# Replacements in an antibody Fv against an ArsR family regulator

A tyrosine, with its broad ring and hydrogen-bonding hydroxyl, sits between a glycine and an isoleucine on a strand of the target, an ArsR family transcriptional regulator. This strand, a second strand and nearby loops form most of the site facing the antibody Fv. All structures and binding effects described here are computed predictions, not measurements.

Target sequence: MCNDVSCKPPEDVPPNWLRLRNFVRALRFPTRWLIIRYIGNGSRSTREIYEYLIKKGEQLTKSGLYYHLSELKNAGIIEVAGYIEEGGGAPEKVWRLKTKKIVINLLETEEAGD

Starting Fv: VH: QVQLQESGPGLVKPSETLSLTCTVSGFLDSSFWWHWVRQAPGKGLEWLGVIMGSGDTKYNTPFTSRLTISVDTSKNQFSLKLSSVTAADTAVYYCARAVAFPPEHWGQGTLVTVSS VL: EIVLTQSPDFQSVTPKEKVTITCRASQSIGNLLHWYQQKPDQSPKLLIKHAQDLESGIPSRFSGSGSGTDFTLTINSLEAEDAATYYCQQGLILPLTFGQGTKLEIK

The predicted pose of the binder on its target:
């Protein structure tokens, strides 16, 4: 049974199954849905997202937030829109949604993957 | 379709404060970014600053001591104040909305002349 | 601060001709370069985002290319209404900066 996020799929799995699994892995945590809705149709800096989640009562560290953002980015749900110069350190990332809709075709050819 | 309209005095005396308001049609969505850009007569575009949905601001370096951008969500407005103006501040002032970094929707612009 | 240098500053062009405007960034900005058109006494109008993505309602004769530091705006068959000043703008990092502008006139 290969429905655990840590399980490797069979080698000949079609691309649409892998894409579905990646989206499910990224979206199964409620905190990530709060992030998506907070970004909305616009964009938010990492600091804005952190302060928002703390205000909503989430118990997370900054490194925990970075992990959530990394997982959403790797799944193709969010992307870096640009940077804010903070002075004295690495620039702060600004996030936007890369997609607002997920469509999985159950009867998909190999060339219809994304 | 968002529309933006700048308003304020067209003439300001040197050393005084230039004050402009941008009125946004519909509602002022906090997830968007709200920019001010100006253009001196016959010159190029100069970015002044932005206010983000959180209320955070970022100002262009030459203006950090003189510029204030603020938002009034109850009126769907954001505003610019530029203190201690001189003739060099004579320009057309534009407000604009962006998802993030490229301003995408612009107001029509308003000329502000700094003169005695 | 990221400096954008456009070339040429000014160009007088015959209708139906191909026009090329360049923008060079002082450091790599990936594809986060945007192009605006400004007609006399009007506000700027966004033409192209992310170096090559044509905005809705912009004629297909406009196109953009490039990445990193060197970018090009192309008008494949110039129309009279394209007489304007064109600006590039970097969207990588605040503070935002614009190129100095390229003015196109019709012969």
């Amino acid at each position: 049974m290969c429905n655990d996020v840590s399980c490797k799929p069979p080698e000949d799995v079609p691309p649409n199954w892998l894409r579905l699994r990646n989206f499910v892995r990224a979206l199964r945590f409620p905190t990530r849905w709060l992030i998506i809705r907070y970004i909305g149709n616009g964009s938010r800096s990492t600091r804005e997202i952190y302060e928002y989640l703390i205000k909503k009562g989430e118990q997370l560290t900054k490194s925990g937030l970075y992990y959530h953002l990394s997982e959403l980015k790797n799944a193709g749900i969010i992307e870096v829109a640009g940077y804010i110069e903070e002075g004295g350190g690495a620039p702060e990332k600004v996030w936007r949604l890369k997609t607002k809709k997920i469509v999985i075709n159950l009867l998909e050819t190999e060339e219809a993957g994304d | 379709q968002v529309q933006l309209q700048e308003s304020g005095p067209g003439l300001v005396k040197p050393s005084e404060t230039l004050s402009l308001t941008c009125t946004v049609s519909g509602f002022l969505d906090s997830s968007f970014w709200w920019h001010w850009v100006r253009q001196a007569p016959g010159k190029g575009l100069e970015w002044l600053g932005v206010i983000m949905g959180s209320g955070d601001t970022k100002y262009n370096t030459p203006f950090t001591s003189r510029l204030t951008i603020s938002v009034d969500t109850s009126k769907n407005q954001f505003s610019l104040k530029l203190s201690s103006v001189t003739a060099a501040d004579t320009a057309v002032y534009y407000c604009a909305r962006a998802v993030a970094f490229p301003p995408e929707h612009w107001g029509q612009g308003t000329l502000v002349t700094v003169s005695s | 601060e990221i400096v954008l240098t456009q070339s040429p500053d000014f160009q007088s062009v015959t209708p139906k001709e191909k026009v090329t405007i360049t923008c060079r960034a002082s450091q790599s900005i990936g594809n986060l370069l945007h192009w605006y058109q400004q007609k006399p006494d009007q506000s700027p109008k966004l033409l192209i985002k992310h170096a090559q993505d044509l905005e809705s309602g912009i004629p297909s004769r406009f196109s953009g290319s490039g990445s990193g530091t060197d970018f090009t705006l192309t008008i494949n068959s110039l129309e009279a209404e394209d007489a304007a000043t064109y600006y590039c703008q970097q969207g990588l990092i605040l503070p935002l900066t614009f190129g100095q502008g390229t003015k196109l006139e019709i012969k």

Numbering runs sequentially along each chain. Binder residues carry H: for heavy or L: for light, and target residues have no prefix. Each variant is made from and compared with the current lead, initially the starting Fv.

## H:F101N

Here H:F101N sharply lowers predicted binding. In CDR-H3, H:Phe101 rests against Ala81, Gly82, Tyr83 and Val94, whereas the smaller, polar asparagine only grazes Ala81 and Gly82. Although H:Ser31 and H:Val99 gain packing, hydrogen bonds to Ser43 and Arg44 are lost. In this lead, the ring probably helps seat the heavy chain.

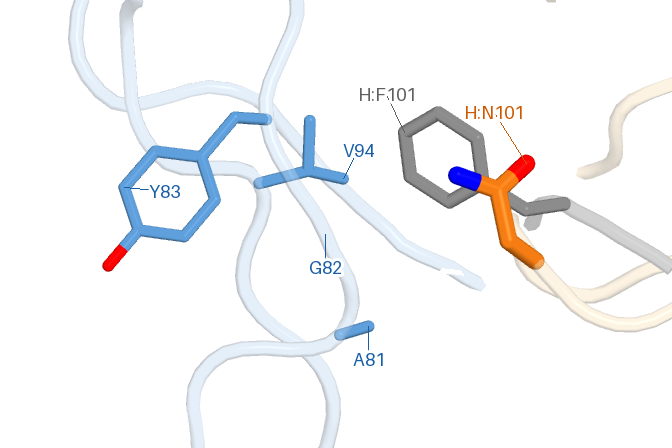
H:F101N, with the old side chain gray, the new one orange, and target Ala81, Gly82, Tyr83 and Val94 blue. Here and below, any dashes link polar atoms that lie close in one sampled model; the description keeps to bonds found in a majority of the models.

## H:F101K

For H:F101K, computed binding to the target is much lower. The variant cannot be placed reliably, so its contacts are unknown. A charge is plausibly costly on the largely nonpolar patch that phenylalanine covers.

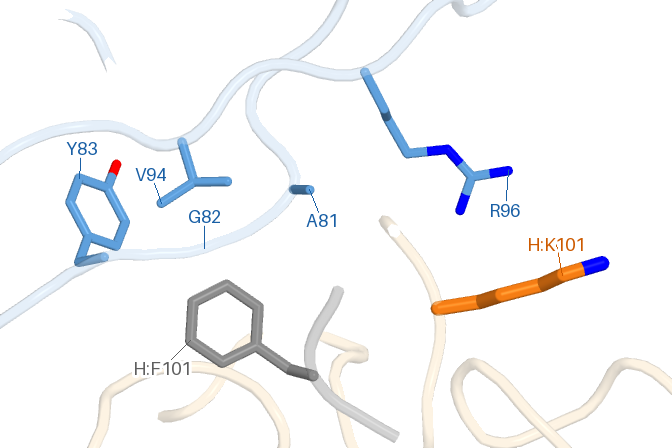
H:F101K laid onto the lead's pose, beside target Ala81, Gly82, Tyr83, Val94 and Arg96.

## H:D56K

Predicted affinity with H:D56K improves on the current lead. In CDR-H2, H:Asp56 forms a salt bridge with Arg47 but also lies near the negative Glu48. Lysine finds no lasting partner here, so relief of that repulsion may explain the gain. Elsewhere, H:Glu104 pairs with Arg96, H:Val99 meets Arg96 and H:Phe101 reaches Ile84, while hydrogen bonds to Arg44 and the Ser43 backbone are lost. The variant becomes the current lead.

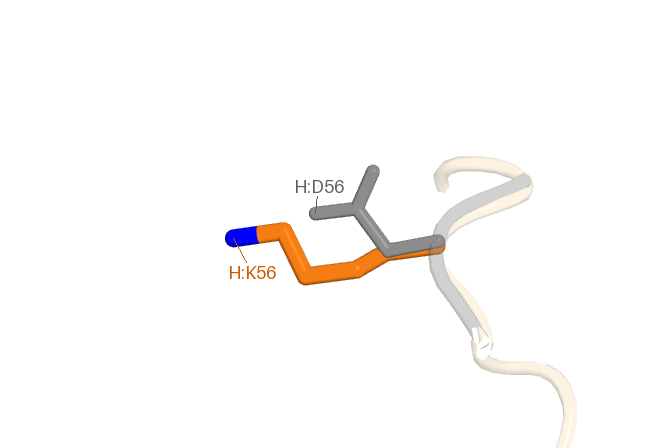
H:D56K, with the old binder laid onto the new pose and no target residue near enough to draw.

## H:S31G

The modelled grip of the H:S31G variant neither tightens nor loosens appreciably. In CDR-H1, H:Ser31 only skims Gly42, Ser43 and Arg44, and glycine hydrogen-bonds to Ser43 through its backbone. Contact between L:Leu32 and Tyr83 is lost. The serine side chain seems dispensable, but the lead stays unchanged.

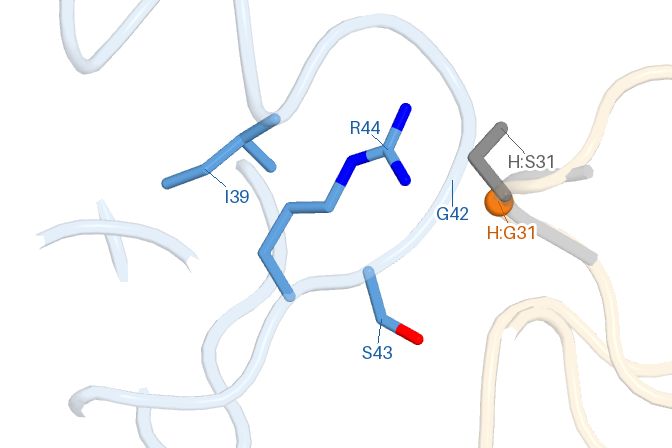
H:S31G beside target Ile39, Gly42, Ser43 and Arg44.

## L:G30E

With L:G30E, binding rises, according to the model. L:Gly30 in CDR-L1 makes no persistent contact, whereas glutamate lies against Tyr83 and hydrogen-bonds to it. Its methylene groups and carboxylate probably suit the tyrosine's mixed nonpolar and polar character. The replacement is carried forward.

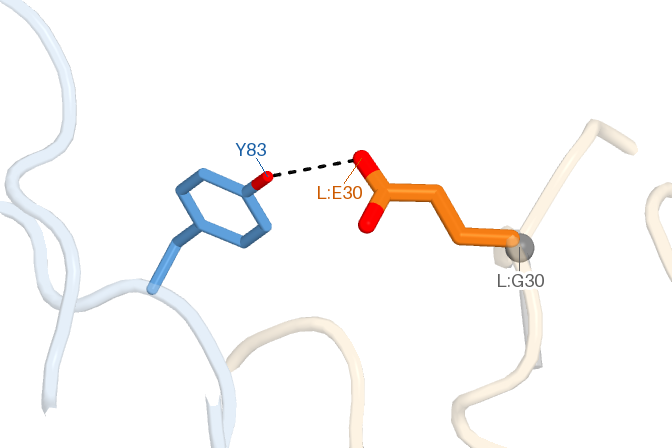
L:G30E beside target Tyr83.

## H:A100N

Following H:A100N, the target is expected to be bound far worse than by the current lead. H:Ala100 in CDR-H3 lightly contacts Ser43, Ala81 and Val94. No trustworthy structure emerges for asparagine, but a larger polar group may not fit among these neighbours.

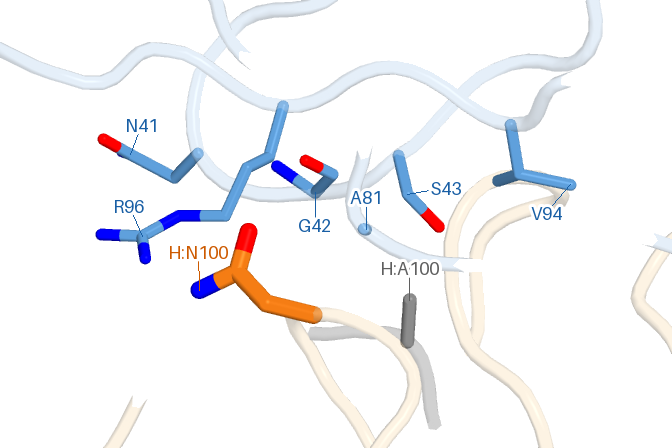
H:A100N among target residues including Ser43, Ala81 and Val94.

## L:E30Y

Here L:E30Y lowers predicted binding. The glutamate's hydrogen bond and packing with Tyr83 give way to a glancing contact, and framework L:Lys49 loses its packing against Arg96. Aromatic rings can stack well, but this position apparently lacks the geometry for it.

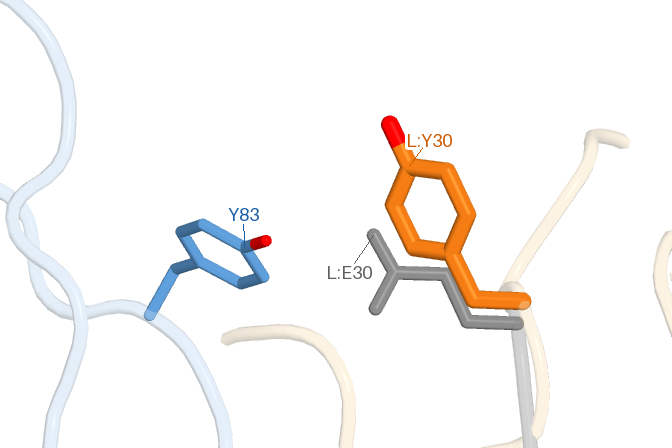
L:E30Y beside target Tyr83.

## L:L32T

For L:L32T, computed binding is lower. L:Leu32 in CDR-L1 spans Ala81 and Tyr83, while the shorter threonine scarcely reaches Ala81. L:Glu30 also lets go of Tyr83, and L:Lys49 no longer rests against Arg96. The leucine may therefore support neighbouring contacts as well as making its own.

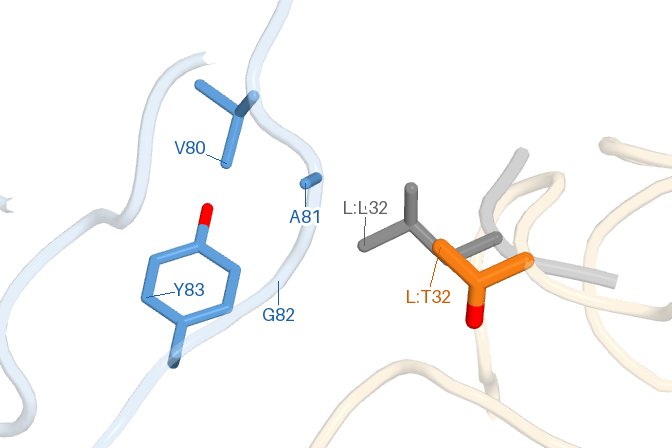
L:L32T beside target Val80, Ala81, Gly82 and Tyr83.

## H:P102L

Predicted affinity with H:P102L exceeds that of the current lead. H:Pro102 in CDR-H3 has no stable target contact, and leucine merely brushes Arg96. H:Ser30 regains a hydrogen bond to Arg44 and H:Phe32 meets Gly42, but H:Trp33 loses packing with Ile84, H:Val99 its bond to Ser43, and L:Lys49 its packing with Arg96. These exchanges do not clearly explain the gain, though removing proline's backbone constraint may let the loop settle. The variant becomes the current lead.

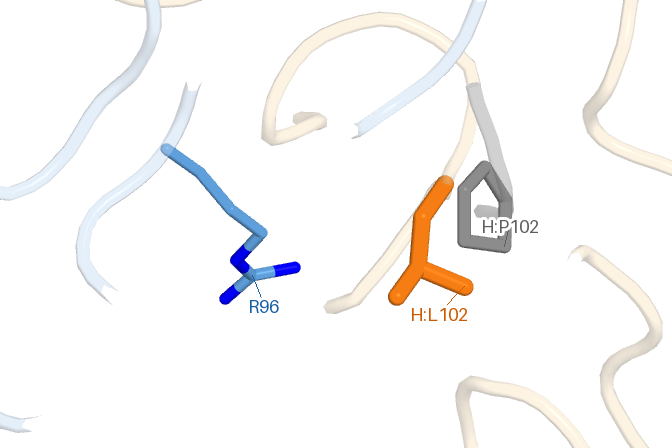
H:P102L beside target Arg96.

## H:S31G alongside H:Leu102

The modelled grip of the H:S31G variant is again about the same as the lead's. Glycine gives up the serine's contact with Gly42 but keeps the backbone hydrogen bond with Ser43, which needs no side chain. H:Trp33 regains Ile84. Serine is retained.

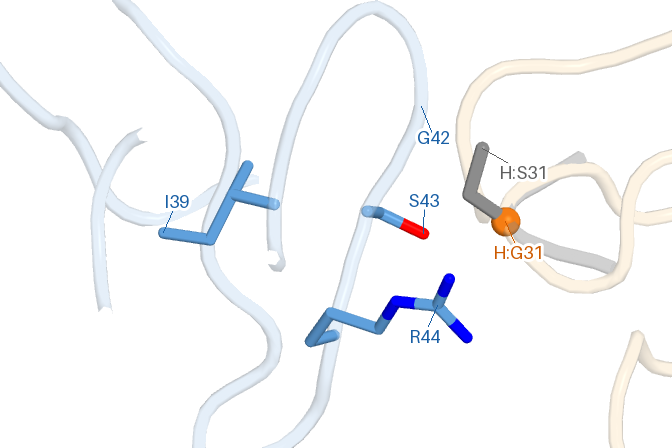
H:S31G with target Ile39, Gly42, Ser43 and Arg44.

## L:L92N

With L:L92N, binding holds roughly steady in the model. L:Leu92 in CDR-L3 leans on Tyr83 and shares a backbone hydrogen bond with it, and asparagine keeps only the bond. L:Leu32 picks up Tyr83, perhaps compensating, while Ile84 trades contact with H:Phe101 for H:Trp33. The lead keeps leucine.

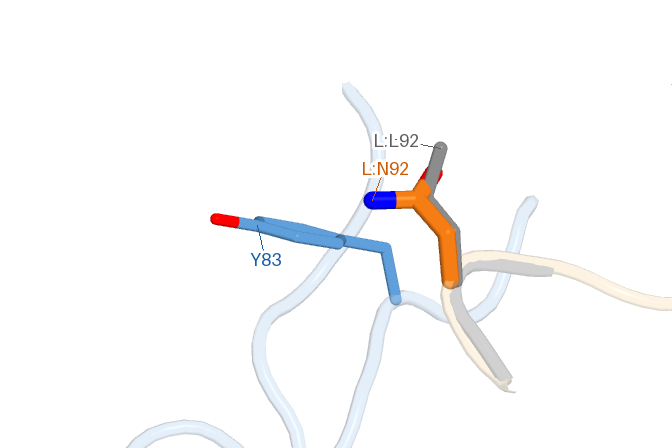
L:L92N beside target Tyr83.

## H:F101W

Following H:F101W, the target is expected to be bound about as well as by the current lead. Phenylalanine covers Ala81 through Ile84 and Val94, whereas tryptophan rests on Gly82 and hydrogen-bonds to the Tyr83 backbone. H:Ala100 gains packing with Ala81 and a backbone bond to Ser43, and H:Trp33 meets Ile84. These gains seem to balance the losses, and the lead stands.

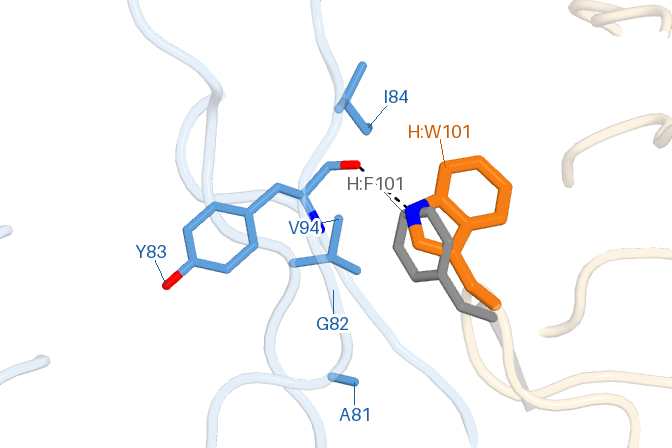
H:F101W beside target Ala81 through Ile84 and Val94.

## H:S30R

Here H:S30R keeps predicted binding about steady. H:Ser30 in CDR-H1 hydrogen-bonds to Arg44, which the new arginine hardly contacts. That bond apparently contributes little, and a flexible arginine may keep its charge clear. The replacement is not adopted.

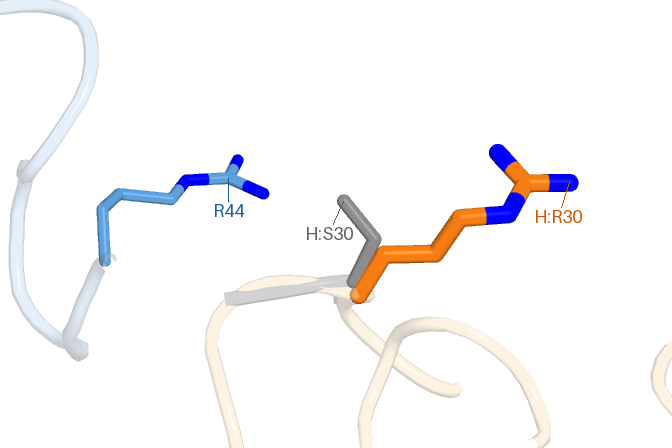
H:S30R beside target Arg44.

## L:G91I

For L:G91I, computed binding is lower. L:Gly91 in CDR-L3 sits lightly against Ala81 and Gly82. Isoleucine presses on Ala81, but H:Phe101 loses Ala81 and Val94, and L:Leu32 loses Ala81. Despite added contacts from H:Trp33 and H:Ala100, the branched side chain appears to crowd out better packing.

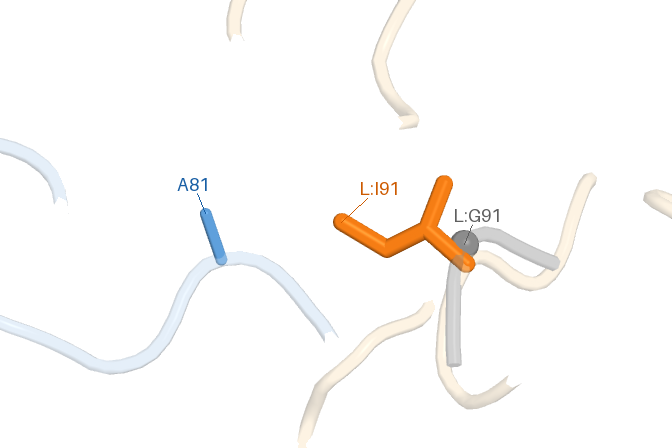
L:G91I beside target Ala81.

## H:F101Y

Predicted affinity with H:F101Y shows no clear departure from the current lead. Tyrosine keeps the contacts with Gly82 and Tyr83, gives up Ala81, Ile84 and Val94, and hydrogen-bonds to the Tyr83 backbone. H:Ala100 and H:Trp33 make the same gains as with tryptophan, suggesting a similar trade. Phenylalanine stays.

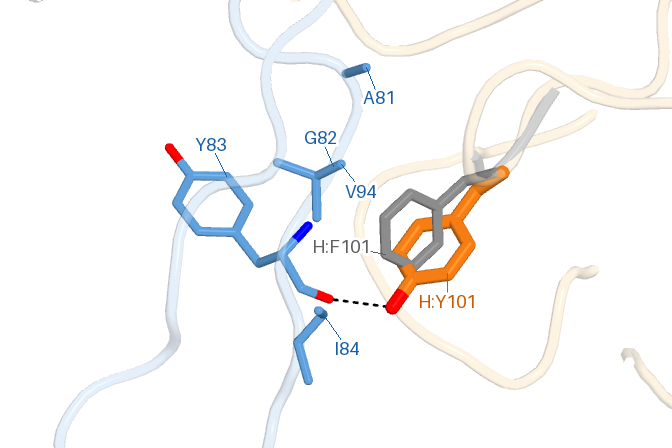
H:F101Y beside target Ala81 through Ile84 and Val94.

## H:F101N alongside H:Leu102

The modelled grip of the H:F101N variant now neither tightens nor loosens appreciably. The ring's packing disappears, but asparagine hydrogen-bonds to the Tyr83 backbone, H:Ala100 engages Ser43 and Ala81, and H:Trp33 meets Ile84. Since this replacement is very costly in the starting Fv, the intervening changes probably reduce dependence on the ring, though no variant isolates which is responsible. The lead is unchanged.

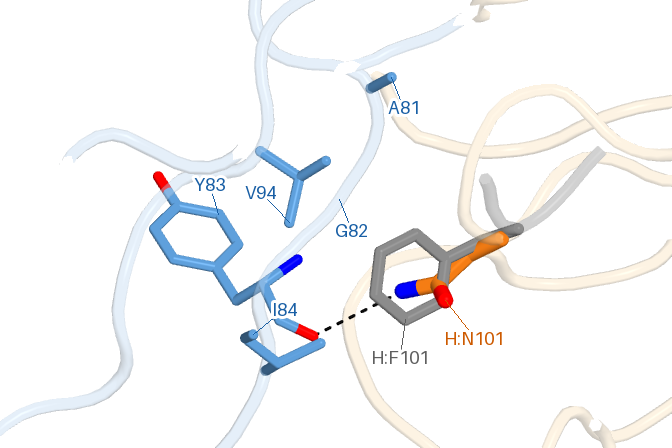
H:F101N beside target Ala81 through Ile84 and Val94.

## H:D56K + H:P102L + L:G30E

The best design carries these three replacements and is predicted to bind far better than the start, with a confidently modelled interface.

Final Fv: VH: QVQLQESGPGLVKPSETLSLTCTVSGFLDSSFWWHWVRQAPGKGLEWLGVIMGSGKTKYNTPFTSRLTISVDTSKNQFSLKLSSVTAADTAVYYCARAVAFLPEHWGQGTLVTVSS VL: EIVLTQSPDFQSVTPKEKVTITCRASQSIENLLHWYQQKPDQSPKLLIKHAQDLESGIPSRFSGSGSGTDFTLTINSLEAEDAATYYCQQGLILPLTFGQGTKLEIK

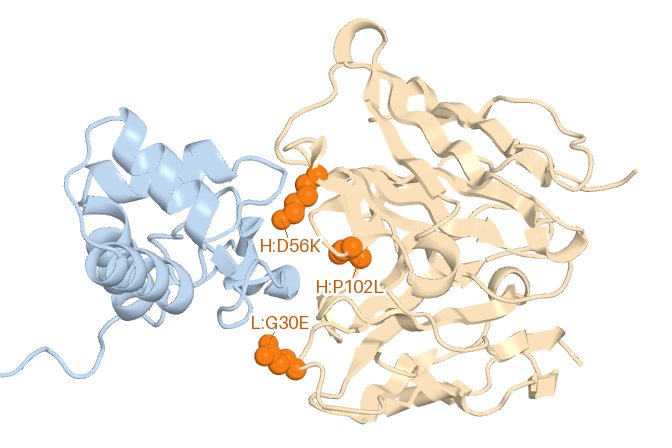
The whole complex, with the target pale blue, the binder pale orange and side chains that differ from the start as orange spheres.

The predictions favor a binder that covers the strand from Ala81 to Ile84. Around Tyr83, they prefer glutamate to glycine or tyrosine at L:30, and leucine to threonine at L:32. H:Phe101 supplies broad packing, although in the final background tryptophan, tyrosine or asparagine does about as well while bonding to the Tyr83 backbone. H:31 and L:92 hold Ser43 and Tyr83 through their backbones and tolerate the replacements tried.

The predictions also favor leucine over proline at H:102, and lysine over aspartate at H:56. In the final complex that lysine pairs with Glu86, as H:Glu104 does with Arg96. They argue against lysine at H:101, at least in the starting background, and against added bulk at H:100 and L:91, where alanine and glycine appear to leave the room needed around Ala81.